The binder covered a patch of helix, strand and loop on a DprA winged helix domain-containing protein from Rhizobium. The patch combined exposed nonpolar side chains with a few polar and acidic ones. The binder was a nanobody (VHH), and residues were numbered sequentially along each chain rather than by an antibody scheme.

Target sequence: MNRYDQTKVALLKLLPEPEGTLDLYAIGEPLVAQGFSQDEITNVLLSLEAQKVIELLPGNCLRVTKRLPEG

Starting nanobody: QVQLVESGGGLVQPGGRLRLSCAASGFTFRLSKMQWYRQSPGTERELVAAIDGVDSSTDYGDSVKGRFTISRDNAKTTVYLEMNSLKPEDTATYYCSATVLHWQYWGRGTQVTVSS

Co-folded model of the target and the binder:
């Protein structure tokens, strides 16, 4: 599994159920502690936004818009 | 490597205007909340203005509301502070700051002096 996929798997575990919100601090801190870089984390976040899995919100937050495993 | 480089400071008379710029690199600018802080000798560093990366919503310190305007240009990865109706009490070192995820970064500052 490539690095992007490893980062994505780890990040997805932190997301709440659809329509839930999350402070990006709560994504960044644990993933950096697991050894992922800021660039790796932000690349996944931007990719998930492009796929409409999340919506980036003002105030350093996101909202989950759909559950990836159920497509 | 993260870099925040302020420019546009200088000496100006009361009632004058200045525009500060902060060129940013080394992080995902679109995800950043950008801020301007200032500090004068003998005081604590205080927030002047902030602009969100997502919707460009803004917030200002009470002492500068109506006189200062923060803006951003995501294509140039640059944030601006337009300062009008400057007063001697605006004299300070102005610092650009960026918040990305859980990290906060700081520029080296640019001096603004308002004096007759």
């Amino acid at each position: 599994m490539n690095r992007y996929d490893q980062t994505k798997v780890a990040l997805l575990k932190l997301l709440p159920e659809p329509e839930g919100t999350l402070d990006l601090y709560a994504i960044g801190e644990p993933l950096v502690a697991q050894g992922f870089s800021q660039d790796e984390i932000t690349n996944v976040l931007l990719s998930l936004e492009a796929q409409k899995v999340i919506e980036l919100l003002p105030g350093n937050c996101l909202r989950v818009t759909k559950r990836l495993p159920e497509g | 490597q993260v870099q925040l480089v302020e420019s546009g400071g200088g000496l100006v008379q009361p009632g004058g205007r200045l525009r500060l710029s902060c060129a940013a690199s080394g992080f995902t600018f679109r995800l950043s909340k950008m801020q301007w802080y200032r500090q004068s000798p003998g005081t604590e560093r205080e927030l002047v203005a902030a602009i969100d990366g997502v919707d460009s919503s803004t917030d200002y310190g009470d002492s500068v509301k109506g006189r200062f305007t923060i803006s951003r240009d995501n294509a140039k990865t640059t944030v601006y502070l337009e300062m009008n109706s400057l007063k001697p009490e605006d004299t300070a070192t102005y610092y650009c700051s960026a918040t990305v995820l859980h990290w906060q970064y700081w520029g080296r500052g640019t001096q603004v002096t308002v004096s007759s």

On the target, the helices contributed Leu24, Tyr25, Gly28, Glu29 and Val32, together with Gln38, Ile41, Thr42, Leu45, Leu46 and Glu49. Leu56 and Leu57 lay in a strand that led into the loop of Pro58, Gly59 and Asn60. The nanobody's CDR1 lay near target Thr42 and Glu49, CDR2 along the strand and loop, and CDR3 across the helices around target Gly28 and Gln38.

All structures and binding effects were computed with a model, and none was measured. In each trial, a script made one or two changes to the binder, and the result was compared with the baseline, the best design up to that point.

## Trial 1: positions 52 and 102

Changing Asp52 to Ser in CDR2 and His102 to Phe in CDR3 was disfavored by the calculation. Asp52 had rested against target Pro58 and hydrogen-bonded to the Gly59 backbone, while His102 had lain against target Tyr25, Gly28, Glu29 and Val32. Serine has less reach than aspartate, and phenylalanine lacks histidine's polar nitrogens. The variant could not be placed reliably, and either change may have been responsible.

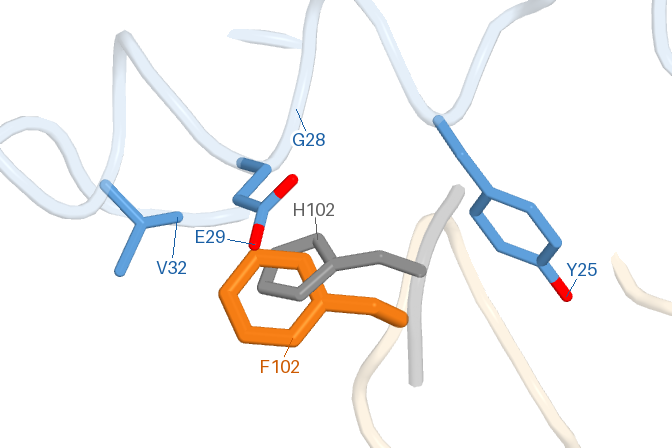
His102 to Phe beside target Tyr25, Gly28, Glu29 and Val32, with the old side chain gray, the new one orange and target residues blue. Only one of the repeated predictions is pictured each time, with dashes for its possible hydrogen bonds; the text follows the consensus of the predictions, so the two can differ.

## Trial 2: position 30

Arg30 to Asn, in CDR1, was predicted to impair binding. The arginine had formed a salt bridge with target Glu49, which the shorter, neutral asparagine cannot reproduce. The new binding geometry was uncertain, but loss of that charge pair was a plausible cause.

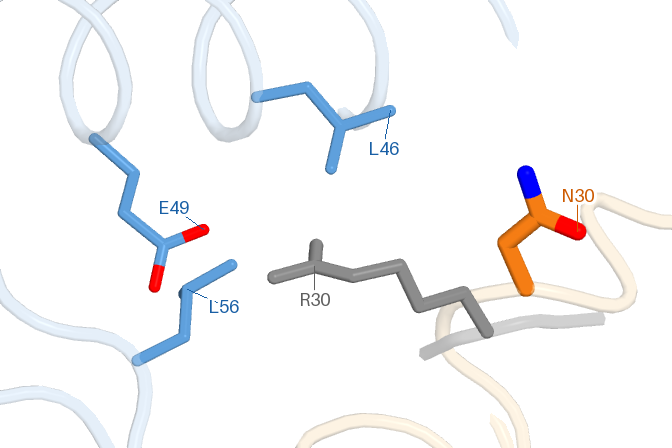
Arg30 to Asn, shown with target Leu46, Glu49 and Leu56.

## Trial 3: positions 30 and 102

With Arg30 to Ile and His102 to Phe, the nanobody was less likely to bind, by the model. Both changes put hydrocarbon where a charged or polar group had faced a target glutamate, Glu49 in one case and Glu29 in the other. No dependable pose emerged. The result fitted a need for positive charge at position 30, although the phenylalanine may also have contributed.

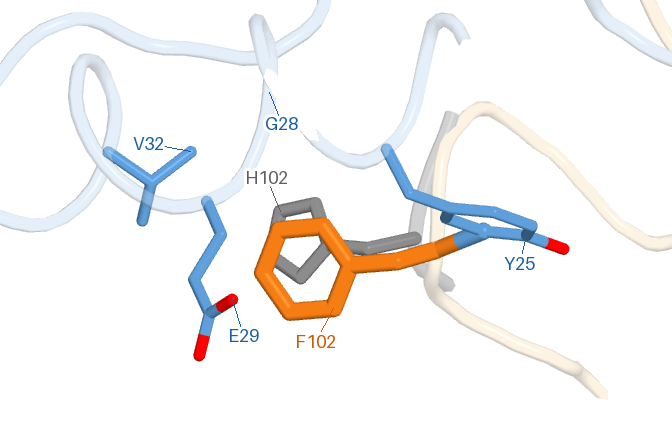
His102 to Phe, shown with target Tyr25, Gly28, Glu29 and Val32.

## Trial 4: positions 28 and 100

Thr28 to Leu in CDR1, paired with Val100 to Gln in CDR3, was expected to reduce affinity. Thr28 had both touched and hydrogen-bonded to target Thr42, and leucine has no hydroxyl for such a bond. Val100 had offered a compact surface to target Gln38, whereas glutamine is longer and more flexible. The variant's position was unresolved, and the two effects could not be separated.

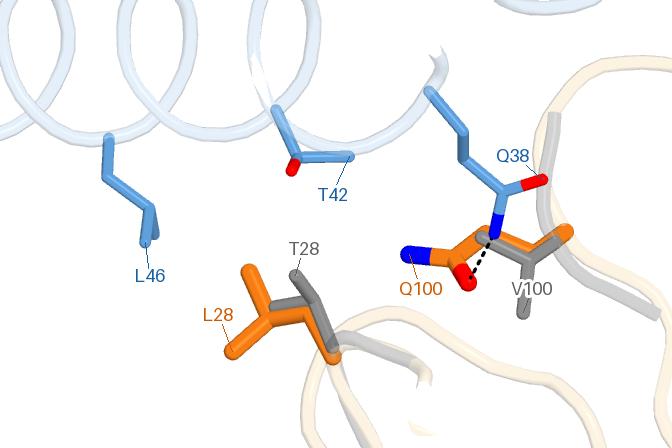
Thr28 to Leu and Val100 to Gln near target Gln38, Thr42 and Leu46.

## Trial 5: positions 27 and 52

The calculation disfavored Phe27 to Gln in CDR1 combined with Asp52 to Val. Phe27 had only grazed target Gln38, though an aromatic residue here often supports the CDR1 loop itself. Valine at position 52 could not supply the side-chain hydrogen bond to the target Gly59 backbone. Either loss might have mattered, and there was no trustworthy complex to inspect.

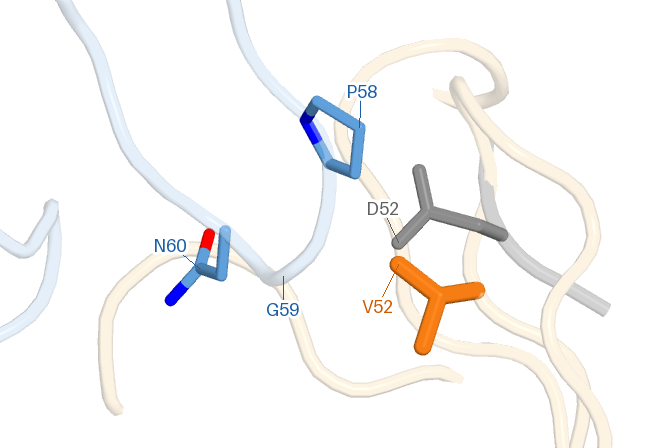
Asp52 to Val beside target Pro58, Gly59 and Asn60.

## Trial 6: position 54

Lengthening Val54 to Leu in CDR2 was predicted to impair binding. Valine had nestled against target Leu56, Leu57 and Pro58. Because leucine is also nonpolar, the problem was probably size or shape, although the model could not position the variant well enough to show a clash.

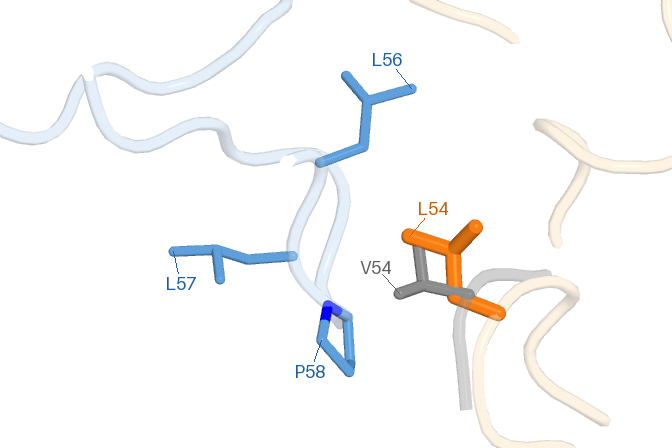
Val54 to Leu against target Leu56, Leu57 and Pro58.

## Trial 7: position 33

Lys33 to Ile, in CDR1, was expected to enhance affinity. The lysine had made no lasting contact with the target, whereas isoleucine settled against target Gly59 and Asn60. Glycine leaves its backbone exposed, and a compact, branched side chain may have covered it without the cost of burying a charge. This design became the baseline.

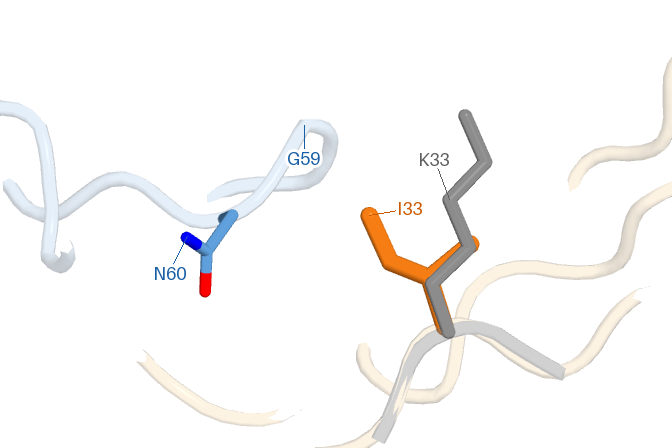
Lys33 to Ile beside target Gly59 and Asn60.

## Trial 8: positions 31 and 57

Leu31 to Ala in CDR1, together with Ser57 to Val in CDR2, was strongly disfavored by the calculation. Leu31 had spanned target Thr42, Leu46 and Leu56, linking helix and strand, while Ser57 had only brushed target Pro58. The variant had no reliable placement. Removing most of the leucine seemed the likelier cause, but this pair alone could not establish that.

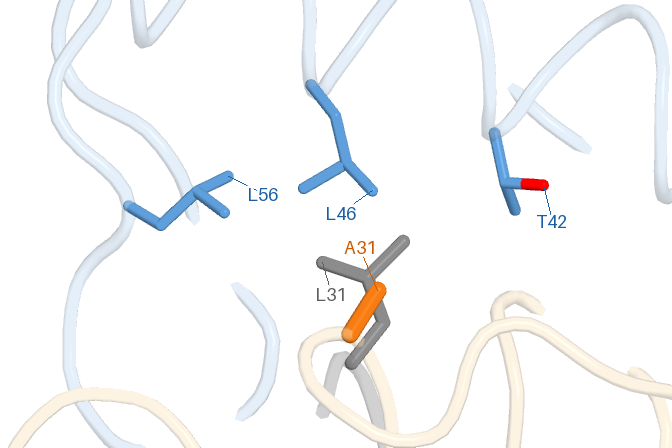
Leu31 to Ala, shown with target Thr42, Leu46 and Leu56.

## Trial 9: positions 52 and 57

Asp52 to Val with Ser57 to Ala made the nanobody less likely to bind, by the model. Val52 lost the hydrogen bond to the target Gly59 backbone and only skimmed target Leu57 and Pro58. Ala57, like the serine, made marginal contact with that proline. Elsewhere, binder Ile33 lost contact with target Gly59, and binder Val54 with target Leu57. This wider loosening suggested that Asp52 had helped seat the binder on the loop, though its change was not isolated.

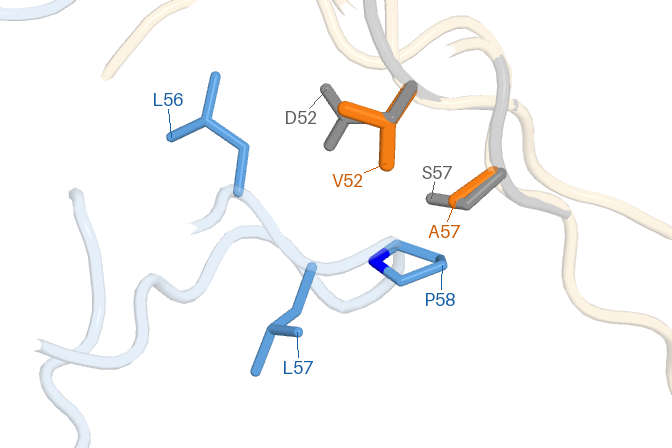
Asp52 to Val and Ser57 to Ala near target Leu56, Leu57 and Pro58, with the old binder laid onto the new pose.

## Trial 10: positions 52 and 101

Introducing two aromatic rings, Asp52 to Tyr and Leu101 to Phe in CDR3, was expected to reduce affinity sharply. In the baseline, Leu101 sat against target Leu24, Gly28 and Ile41, with its backbone hydrogen-bonded to target Asn60. A rigid ring may have fitted that site poorly, and tyrosine was unlikely to mimic the short aspartate at the target loop. Neither idea could be checked, since the pose was uncertain.

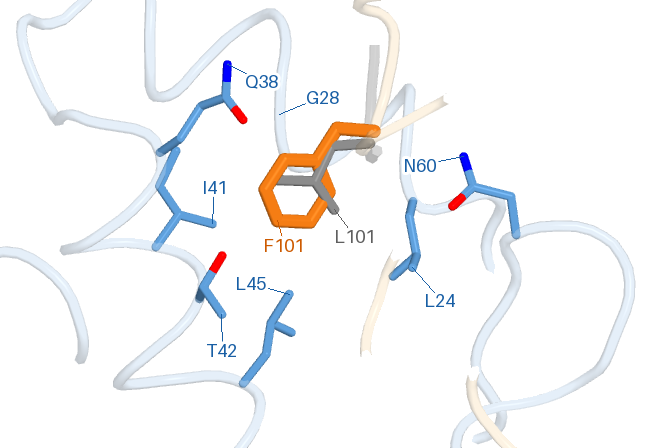
Leu101 to Phe among target Leu24, Gly28, Gln38, Ile41, Thr42, Leu45 and Asn60.

## Trial 11: positions 33 and 54

Ile33 to Leu with Val54 to Phe was predicted to impair binding severely. The original residues had covered the target from Leu56 through Asn60, and both branch close to the backbone. Their replacements carry bulk farther out, which may not have suited this surface. The model found no convincing arrangement, so neither change could be singled out, though the result agreed with the response to leucine at position 54.

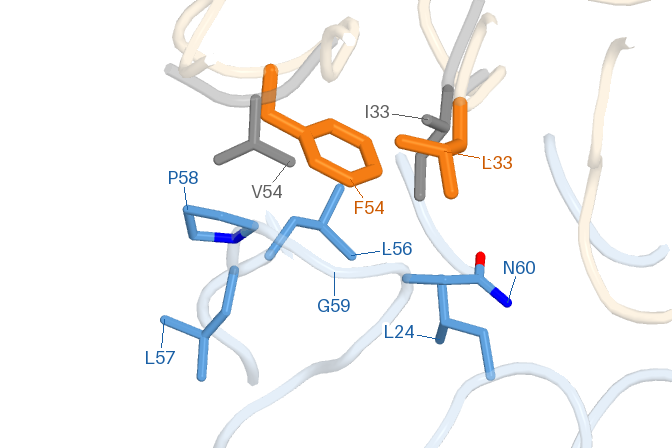
Val54 to Phe and Ile33 to Leu, shown with target Leu24, Leu56, Leu57, Pro58, Gly59 and Asn60.

## Trial 12: position 31

Leu31 to Ile left predicted affinity about the same. Isoleucine kept the contact with target Thr42 but not those with Leu46 and Leu56, so the contacts alone did not explain the tie. Retaining the same nonpolar volume may have been enough. The baseline kept leucine.

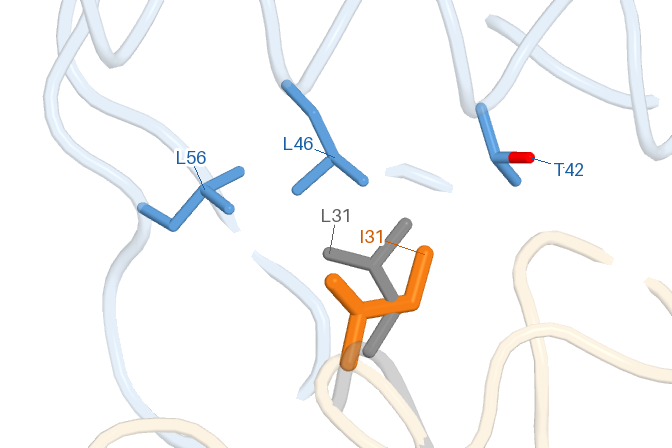
Leu31 to Ile near target Thr42, Leu46 and Leu56.

## Trial 13: position 31

Leu31 to Ala, made alone, left the nanobody far less likely to bind, by the model, and without a well-defined pose. A methyl group presumably could not fill the space beside target Thr42, Leu46 and Leu56 as leucine or isoleucine had. This change was therefore sufficient to account for the large decline in trial 8.

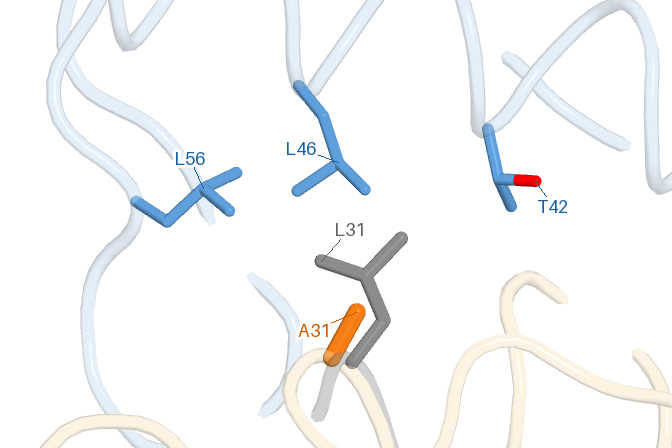
Leu31 to Ala beside target Thr42, Leu46 and Leu56.

## Trial 14: positions 31 and 105

The calculation strongly disfavored Leu31 to Thr together with Tyr105 to Arg in CDR3. Threonine is branched like isoleucine, but smaller and more polar, so it probably suited the target's Leu46 and Leu56 poorly. Tyr105 had hydrogen-bonded to target Gln38, and arginine would present its donors with a different geometry. The complex was too uncertain to show which change mattered more.

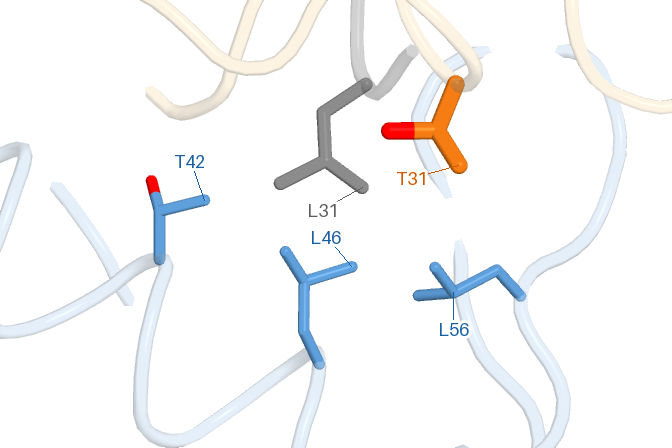
Leu31 to Thr, shown with target Thr42, Leu46 and Leu56.

## Trial 15: positions 33 and 101

A large drop in affinity was expected for Ile33 to His with Leu101 to Tyr. Both changes replaced an aliphatic side chain with a polar ring, the first at target Gly59 and Asn60, the second at target Leu24, Gly28 and Ile41. Crowding or burial of polar atoms could have been responsible at either site, but no credible pose was obtained.

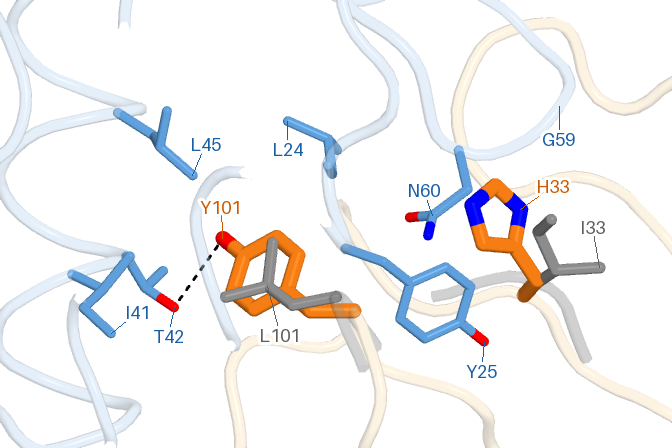
Leu101 to Tyr and Ile33 to His among target Leu24, Tyr25, Ile41, Thr42, Leu45, Gly59 and Asn60.

## Trial 16: positions 52 and 105

Asp52 to Phe, combined with Tyr105 to Gln, was predicted to impair binding greatly. Phenylalanine added bulk at target Pro58 and had no polar group for the Gly59 backbone. Glutamine can form hydrogen bonds, but may have fallen short of target Gln38. The binder's placement was again doubtful, and the individual effects remained unknown.

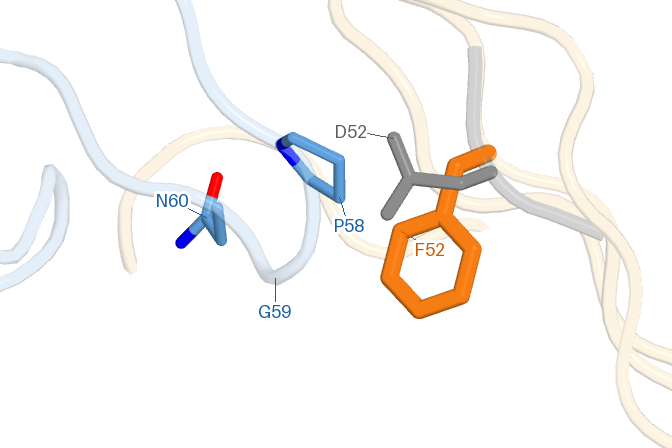
Asp52 to Phe near target Pro58, Gly59 and Asn60.

## Trial 17: positions 55 and 105

Asp55 to Glu in CDR2 and Tyr105 to Leu were together disfavored by the calculation. Although glutamate kept the charge, it only glanced off target Pro58, against which aspartate had rested. Leu105 lost the hydrogen bond to target Gln38 and made no persistent contact in its place. Binder Leu101 also lost contact with target Leu24. The decline may have reflected weakening at both ends of the interface.

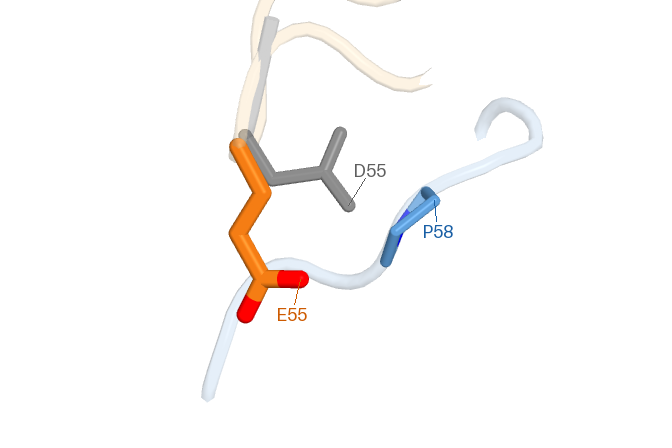
Asp55 to Glu beside target Pro58.

## Trial 18: positions 33 and 57

With Ile33 to Glu and Ser57 to Leu, the model rated the nanobody much less likely to bind. Glutamate put a charge where isoleucine had covered target Gly59 and Asn60, close to the binder's own acidic Asp52. Leucine enlarged a residue at the fringe of target Pro58. The charge was a plausible cause, but it was not tested alone and the variant could not be docked with confidence.

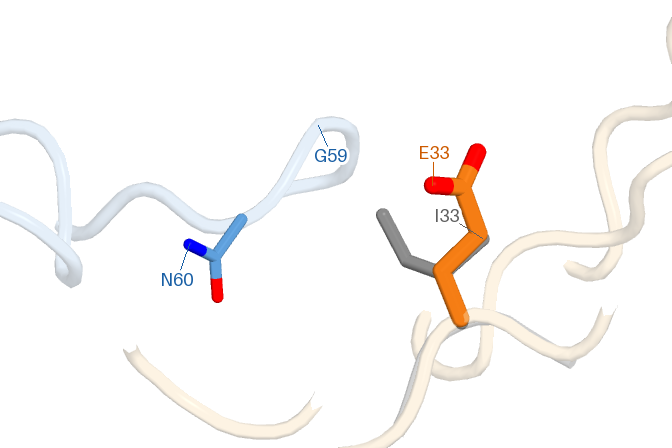
Ile33 to Glu, shown with target Gly59 and Asn60.

## Trial 19: positions 99 and 103

Thr99 to Ile and Trp103 to Glu, both in CDR3, were predicted to improve binding substantially. Thr99 had made no stable target contact, and Ile99 lightly touched target Asn60. Trp103, which had leaned on target Gln38 in the baseline, gave way to a glutamate that hydrogen-bonded to it. Binder Leu101 gained contact with target Gln38 and lost contact with Leu24. A carboxylate is a good partner for a glutamine amide, and CDR3 may also have settled into a better fit, but neither change could be credited alone. Both were carried forward.

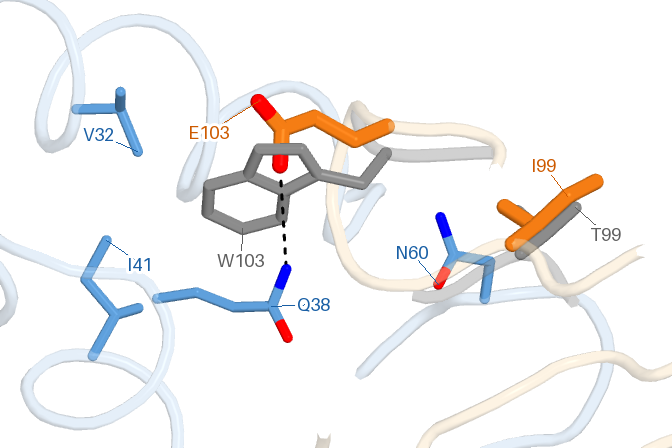
Trp103 to Glu and Thr99 to Ile near target Val32, Gln38, Ile41 and Asn60.

## What the predictions favored

The best design came from trial 19 and carried Lys33 to Ile, Thr99 to Ile and Trp103 to Glu. The calculation favored it strongly over the starting nanobody and modelled its interface with confidence.

Final nanobody: QVQLVESGGGLVQPGGRLRLSCAASGFTFRLSIMQWYRQSPGTERELVAAIDGVDSSTDYGDSVKGRFTISRDNAKTTVYLEMNSLKPEDTATYYCSAIVLHEQYWGRGTQVTVSS

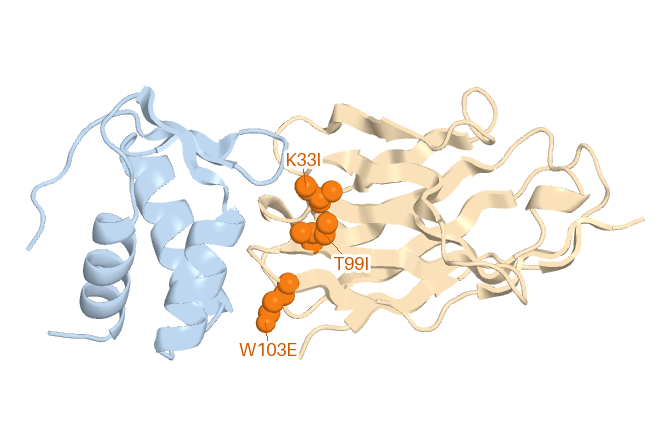
The whole final complex, with the target pale blue, the binder pale orange and side chains that differ from the start shown as orange spheres.

Along the target's helices, the predictions favored a sizeable aliphatic residue, leucine or isoleucine, at binder position 31 against target Thr42, and arginine at position 30 opposite target Glu49. At the strand and loop, they favored compact branched side chains, with isoleucine at position 33 over target Gly59 and Asn60 and valine at position 54 against target Leu56 to Pro58. Each of these preferences was supported by a single change.

The other preferences rested on paired changes and were less certain. Binder Asp52 bonded to the target Gly59 backbone, Asp55 lay against Pro58, and Thr28 bonded to Thr42. In CDR3, Leu101 occupied the space among target Gly28, Gln38, Ile41 and Thr42, while His102 lay against target Tyr25 and Val32 and bonded to the Glu29 backbone. Target Gln38 was met by binder Val100 and by hydrogen bonds from Glu103 and Tyr105, with Ile99 at the edge of the interface.

The predictions argued against shrinking binder position 31, removing the charge at 30 or enlarging 54. More tentatively, they argued against aromatic rings at 52 and 101, polar or charged side chains at 33, and giving up the hydrogen bonds made from 28, 52 and 105. Overall, they favored closely sized aliphatic side chains on the target's nonpolar surfaces, with polar partners for its Gln38, Thr42, Glu49 and exposed loop backbone.